# Fitting a nanobody to a cupin domain

How can one binder satisfy both a nonpolar ridge and a pocket that mixes aromatic rings with opposite charges? This problem is posed by an (S)-ureidoglycine aminohydrolase cupin domain-containing protein from Pseudomonadota. All structures and outcomes here are computed, so they are plausible but untested.

The target: MTATMNPPLPSHAATERPRMKRMDSPTVTGFADPGPAATHRRLADLPDRVIEGDPRHETRIVHQSPVGRFLAGTWRSTPGRWRAFTGRDEVCVLTAGHVRLIAADGTARKFRAGDAFVIPDGFEGEWEVIEAATKHFVIRDTAPGEAP

The starting nanobody: QVQLQESGGGLVQAGGSLRLSCAASGRLFSIFLMGWFRQAPGKEREFVATISLSTDRTYYTDSVKGRFTISRDNAKNTVYLQMNSLKPDDTAVYYCAARELLYDGGVPLVRKFYWGQGTQVTVSS

Computed backbone of the complex, before any changes:
């Protein structure tokens, strides 16, 4: 983002800044704020991922860090069930719907609107969206020693 | 799935300018970030500049702020790095990078950086 600006400079010799102003301070972003258009994915377009149904996903990234190791956004899915595995920790806050997460050992957990949960790095199993679901998510890649 | 082709590197005197280009091809619908990293001899690869394909926000490492500008041309799937006021310390192999988010409802997929082959930038005194 090209930054925007702040209060007025007096008559001292100023660097020619884009005006703005900006930017200079980070801004608070709400998950419901107007922002970029969602990206869409039909999960059946990926090989060997869908177990049942025809889940369609919408994702909006509302905030990201410079190399994308921290992401926050919103997500929606229509019903379906798919194979899933993790490479990062994720916090999920469901805002609508009913989902089930099934671990590799067969343990299953159900979550509904208002629930929050963490999908840890290393999770391997399945997602099921029982009733069309929406959530807020936060992903952080904290792996030590990795370049960007 | 995603291929990145850099161009525009070369030899330049200190104070000079170069413009790097990175053309992306392949399955680009899940790429949310593109940018440039560099690696000087004996050093770790470091972030230089990135642009979000979602928000168009740009980010720079401190040592290049005010000298380098990242931009993109969506019609050509190309990202540029304009490098001005080059210093010998900018000498490095510059790599184009793209980051894919295969996000399926909070269950992580393998999220990969795709890397170009690199282009050498040498800044002589």
């Amino acid at each position: 983002m090209t930054a925007t600006m702040n209060p007025p400079l007096p008559s001292h010799a100023a660097t020619e800044r884009p005006r703005m102003k900006r930017m200079d301070s980070p801004t608070v972003t709400g998950f419901a704020d107007p922002g970029p258009a969602a990206t869409h994915r039909r999960l059946a377009d990926l090989p060997d991922r869908v177990i049942e149904g025809d889940p369609r996903h919408e994702t909006r990234i509302v905030h990201q860090s410079p190399v994308g190791r921290f992401l926050a956004g919103t997500w929606r899915s229509t019903p379906g069930r798919w194979r899933a595995f993790t490479g990062r920790d994720e916090v999920c806050v469901l805002t609508a719907g009913h989902v089930r997460l099934i671990a590799a050992d067969g343990t299953a957990r159900k979550f509904r609107a208002g629930d929050a949960f963490v999908i840890p790095d290393g999770f391997e199993g399945e997602w099921e969206v029982i009733e069309a679901a929406t959530k807020h998510f936060v992903i952080r890649d904290t792996a030590p020693g990795e370049a960007p | 799935q995603v291929q990145l082709q850099e161009s525009g590197g070369g030899l330049v005197q200190a104070g000079g300018s170069l413009r790097l280009s990175c053309a992306a091809s392949g399955r680009l619908f899940s790429i949310f970030l593109m940018g440039w990293f560099r690696q000087a001899p004996g050093k770790e690869r470091e972030f230089v500049a990135t642009i979000s394909l979602s928000t168009d926000r740009t980010y720079y490492t401190d040592s290049v702020k005010g000298r380098f500008t990242i931009s993109r041309d969506n019609a050509k799937n190309t990202v540029y790095l304009q490098m001005n006021s080059l210093k010998p310390d900018d000498t490095a192999v510059y790599y184009c990078a793209a980051r894919e988010l295969l996000y399926d409802g909070g269950v992580p997929l393998v999220r990969k950086f795709y890397w170009g082959q690199g282009t050498q930038v040498t800044v002589s005194s």

Numbering is sequential along each chain, without an antibody scheme. Initially, binder L33, F37 and F47 gather around the target's P66–V67 loop, while CDR3 reaches toward target W75, E90 and K135. Each step modifies the running best, and only improvements carry forward.

## V107Y

How does V107Y affect binding? Predicted binding is essentially unchanged. This CDR3 valine rests against target A84, F85 and W127. Tyrosine trades W127 for T86, suggesting room for a ring but little reward.

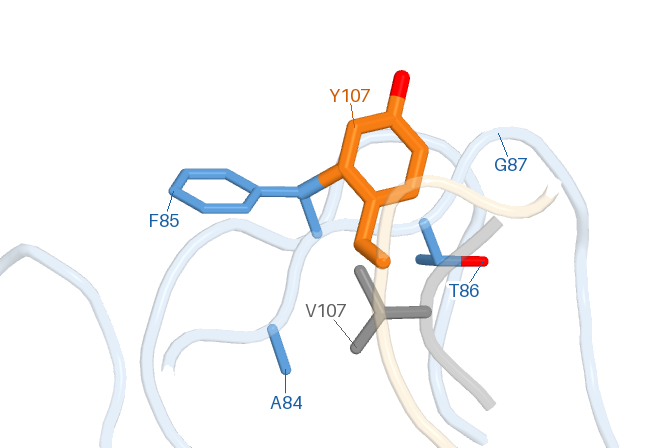
V107Y near target A84, F85 and T86, with the old binder overlaid on the new pose, old side chain gray, new orange and target residues blue. Throughout, dashed lines are the polar contacts of just the one model drawn; the description keeps to bonds found in a majority of the models.

## F29L

Should F29L be considered a downgrade? No, it is predicted to be a lateral move. The CDR1 phenylalanine only grazes target R41, and leucine makes no lasting contact, so there seems little to lose.

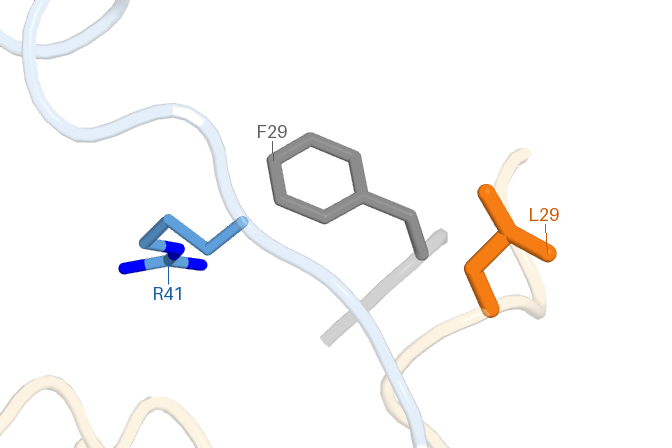
F29L beside target R41.

## T58I

Does T58I improve complementarity? No, modelled binding stays about level. Neither side chain at this CDR2 position steadily touches the target. The pose shifts, bringing binder T55 to target I61 and binder Y103's backbone to target R41, without net benefit.

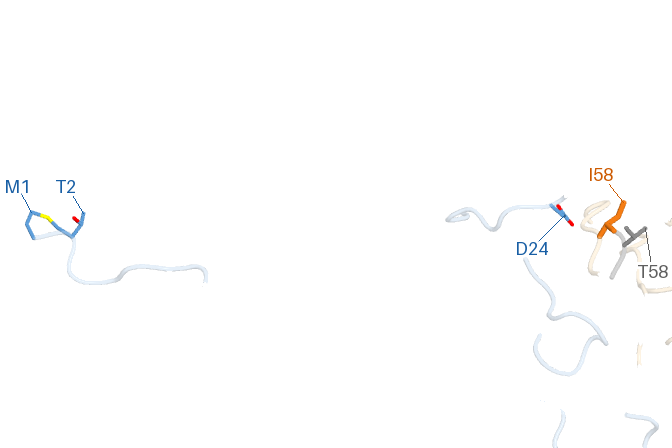
T58I with target M1, T2 and D24.

## L33F and V110W

True or false: L33F with V110W strengthens predicted binding? False; it becomes far weaker, and the binder cannot be placed reliably. L33 in CDR1 had nestled against target V67, while V110 in CDR3 had no steady partner. Added bulk may cause crowding, but neither swap can be blamed alone.

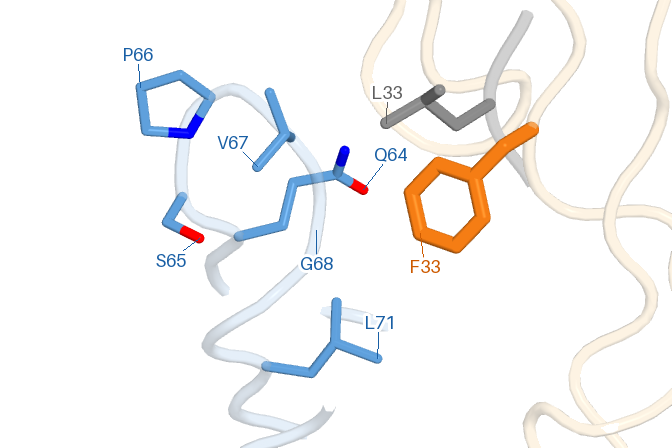
L33F beside target P66, V67 and G68.

## L102P

What is the outcome of L102P? Predicted binding improves, giving a new running best. In CDR3, leucine merely brushes target R41, whereas proline sits against target L71 and R88.

The pose shifts too. Binder Y103 meets target L46 and hydrogen-bonds through its backbone to target R88. Binder D104 exchanges its salt bridge with target R49 for a hydrogen bond to target W75. Proline restricts backbone rotation, which may hold the loop in a better-fitting shape.

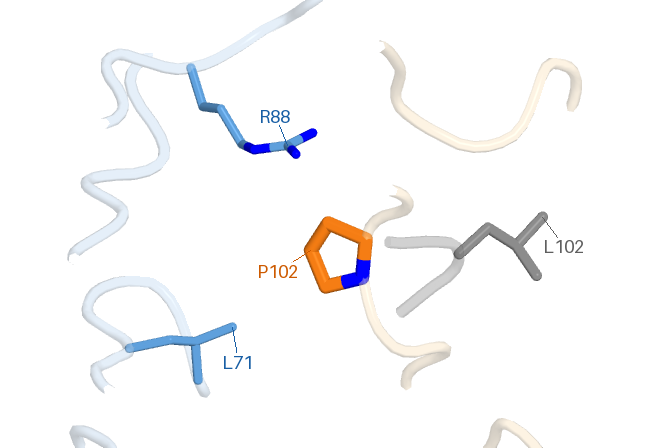
L102P near target L71 and R88, with the old binder overlaid on the new pose.

## R99P

Is R99P a downgrade from the running best? Yes, a severe predicted downgrade, with no dependable pose. This CDR3 arginine hydrogen-bonds to target V67's backbone and forms a salt bridge with target D141. Proline offers neither charge nor hydrogen-bond donors, and may also distort the loop.

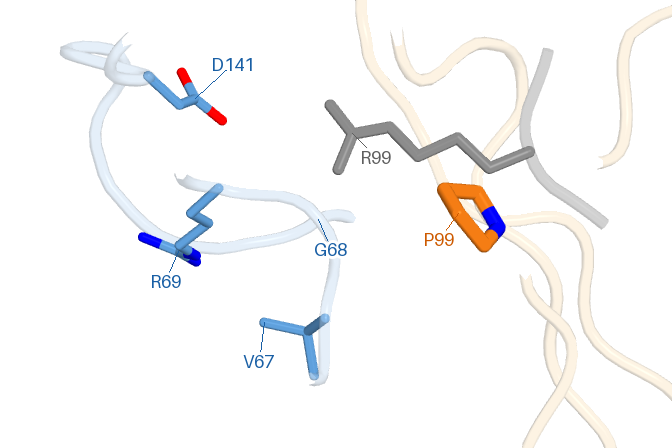
R99P near target V67, G68 and D141.

## S54G

Does S54G improve the fit? No, computed binding worsens. The CDR2 serine leans on target I61, while glycine only skims target P36. As the pose shifts, binder D104 gains target H57, but binder F32 loses target I61, and CDR3 loses backbone hydrogen bonds to target R88 and W82. Glycine's flexibility may unsettle the wider interface.

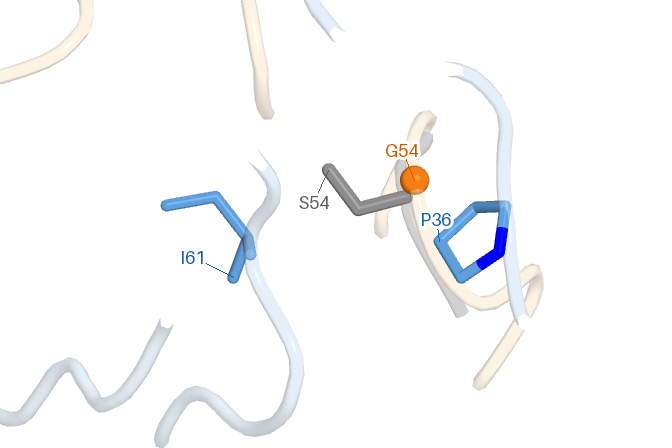
S54G near target P36 and I61.

## F113W

True or false: F113W tightens modelled binding? False; it is essentially unchanged. The CDR3 phenylalanine lightly touches target V67, E146 and A147. Tryptophan settles against V67, but lost CDR3 backbone hydrogen bonds to target R88 and W82 may offset that gain.

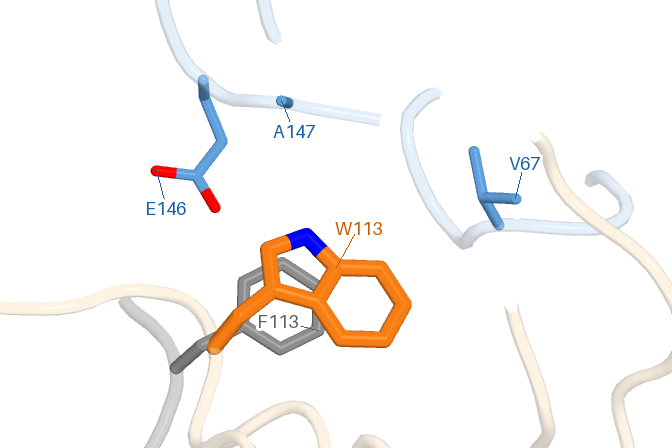
F113W near target V67, E146 and A147.

## F113N

How does F113N fare? Predicted binding is impaired. Asparagine exchanges the ring's light contacts for target P148, and the pose moves. Binder Y59 gains packing against target Q64, but binder D104 loses its hydrogen bond to target W75 and salt bridge with target R88. Since tryptophan is tolerated, aromatic bulk here may help position CDR3.

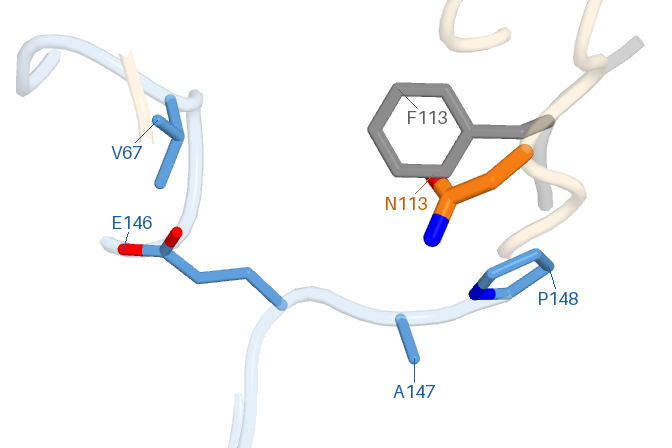
F113N near target V67, E146 and P148.

## P102V

Should P102V count as a downgrade? Yes, the prediction is a downgrade. Valine gives up proline's packing against target L71 and R88 and scarcely reaches target R41. In the shifted pose, binder Y103 and D104 also lose their bonds to target R88. Similar size apparently cannot replace proline's ring.

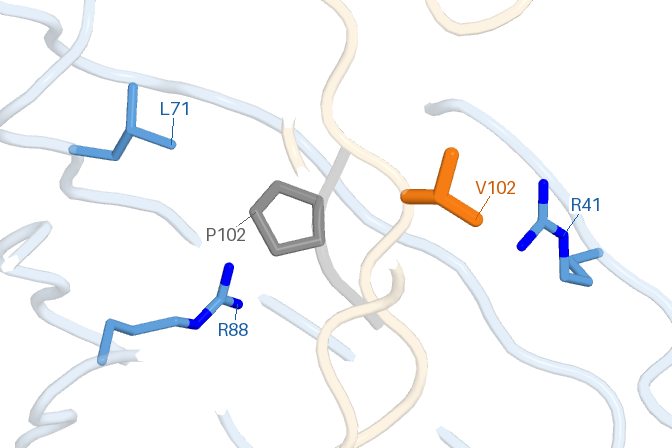
P102V among target R41, L71 and R88.

## T55I

Does T55I improve complementarity? Yes, predicted binding improves, and the swap joins L102P in the running best. The CDR2 threonine grazes target P36, I61 and V62, whereas isoleucine packs against I61. Binder Y59 also gains packing against target Q64. Replacing a hydroxyl with hydrocarbon plausibly suits the nonpolar surface of target I61.

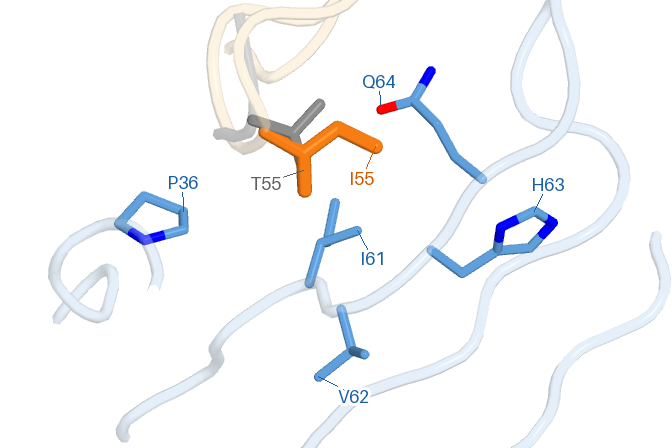
T55I near target P36, I61 and V62.

## V107G

True or false: V107G strengthens computed binding? False; it stays about the same. Valine now lies against target R49 and F85, which glycine only brushes, and binder L101 loses packing against target R41. With tyrosine also tolerated earlier, this CDR3 side chain seems dispensable.

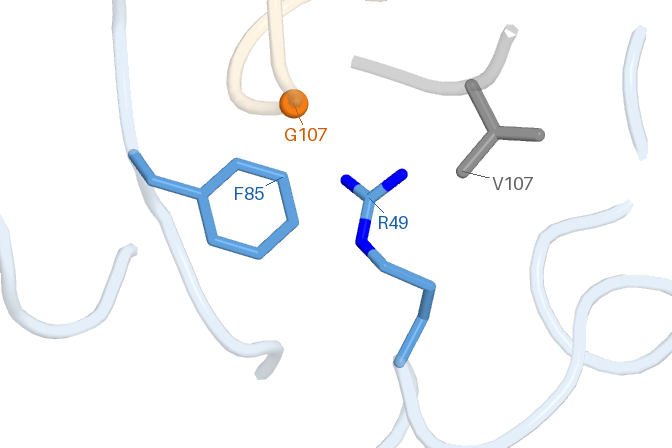
V107G near target R49 and F85, with the old binder overlaid on the new pose.

## S30W

What does S30W do to binding? The prediction is essentially unchanged. In CDR1, serine's hydrogen bond to target R41 gives way to tryptophan packing against the same arginine. The pose shifts and binder F37 leaves target A147. These exchanges appear to balance.

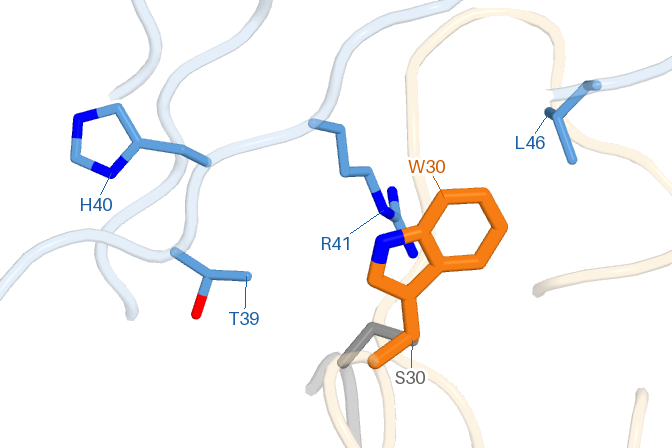
S30W near target T39, R41 and L46.

## P102L

Is P102L a downgrade? Yes, a large predicted one. Proline's packing against target L71 and R88 and its backbone hydrogen bond to target R41 give way to a glancing contact with R41. The pose shifts, and binder D104 regains its salt bridge with target R49, but binder L101 loses contacts with target T39 and R41. Proline again appears to organize its neighbours.

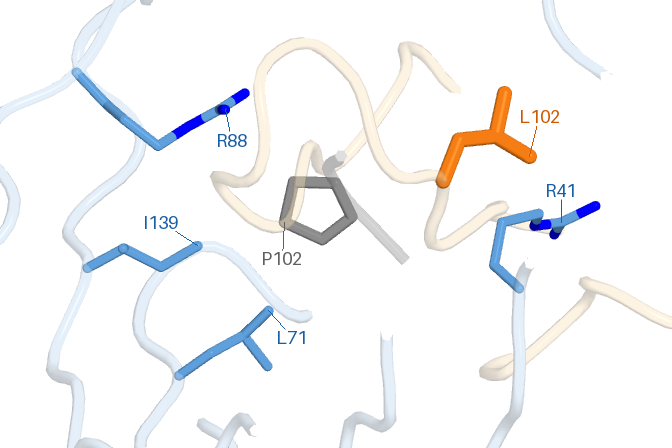
P102L among target R41, L71 and R88.

## D104S and G106I

Do D104S and G106I together improve the fit? No, expected binding is about unchanged. Serine gives up aspartate's salt bridges with target R88 and K135, but removes a like charge near target E90 and hydrogen-bonds to E90 and K135.

Isoleucine packs against target L43, R49 and W82, while glycine's backbone hydrogen bond to target F85 passes to binder V107. Gains and losses may cancel, though the separate effects of these CDR3 swaps are unknown.

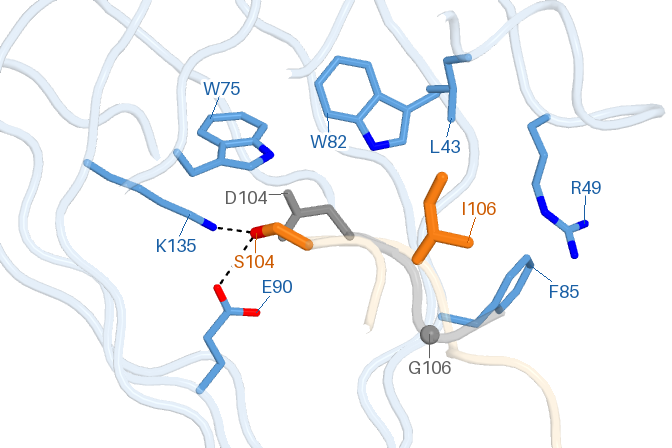
D104S and G106I among target R49, W82, E90 and K135.

## T50W

True or false: T50W strengthens predicted binding? False; it weakens sharply, and no trustworthy pose emerges. The small CDR2 threonine hydrogen-bonds to target P66's backbone. Tryptophan removes the hydroxyl and probably crowds that loop.

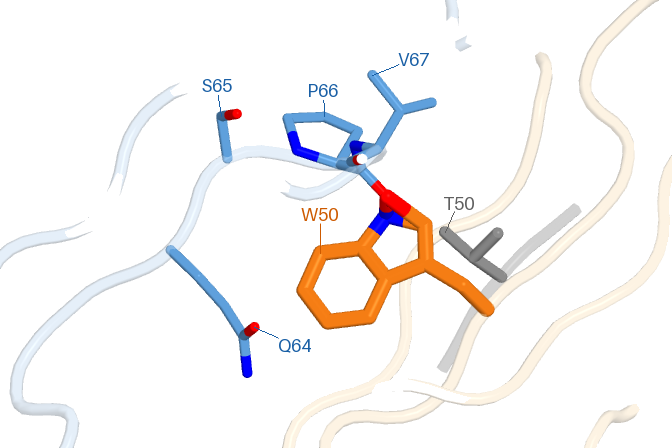
T50W beside target S65, P66 and V67.

## S30N and D104E

How do S30N and D104E fare together? Predicted binding improves, and both enter the running best. In CDR1, asparagine keeps serine's hydrogen bond to target R41.

In CDR3, glutamate retains aspartate's salt bridges with target R88 and K135 and remains near the like-charged target E90. Its packing extends from target W75 to W82 and W127, and it hydrogen-bonds to W127 instead of W75, although binder P102 loses target R88. The extra methylene may fill the pocket better, but the credit belongs to the pair.

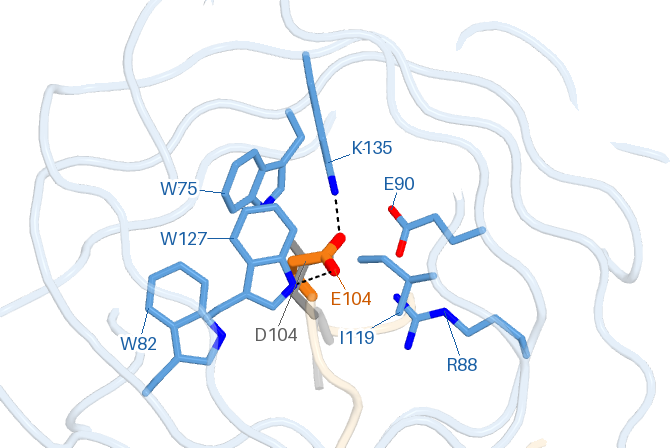
D104E among target W75, W82, R88, W127 and K135.

## What this target wants

The overall best carries S30N, T55I, L102P and D104E, and is predicted to bind far better than the starting nanobody.

Its sequence: QVQLQESGGGLVQAGGSLRLSCAASGRLFNIFLMGWFRQAPGKEREFVATISLSIDRTYYTDSVKGRFTISRDNAKNTVYLQMNSLKPDDTAVYYCAARELPYEGGVPLVRKFYWGQGTQVTVSS

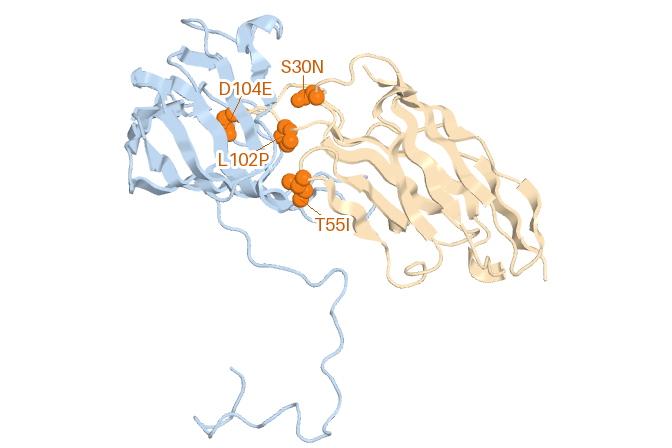
The final complex, with the target pale blue, the binder pale orange and changed side chains as orange spheres.

In CDR3, the predictions most clearly favor proline at binder position 102, beside target L71, over leucine or valine. They also favor binder E104 in the tryptophan-lined pocket, together with binder N30 at target R41. An acid may not be essential, since serine at 104 is tolerated alongside G106I.

At target I61, the predictions favor nonpolar isoleucine at binder position 55 and serine over glycine at 54. Around target P66 and V67, they favor keeping the binder's small, hydrogen-bonding T50, an aromatic residue at 113, and R99, which also pairs with target D141.

The swaps tried at binder positions 29, 58 and 107 make little predicted difference. Those to avoid most are T50W, R99P, a return to leucine at 102, and L33F combined with V110W.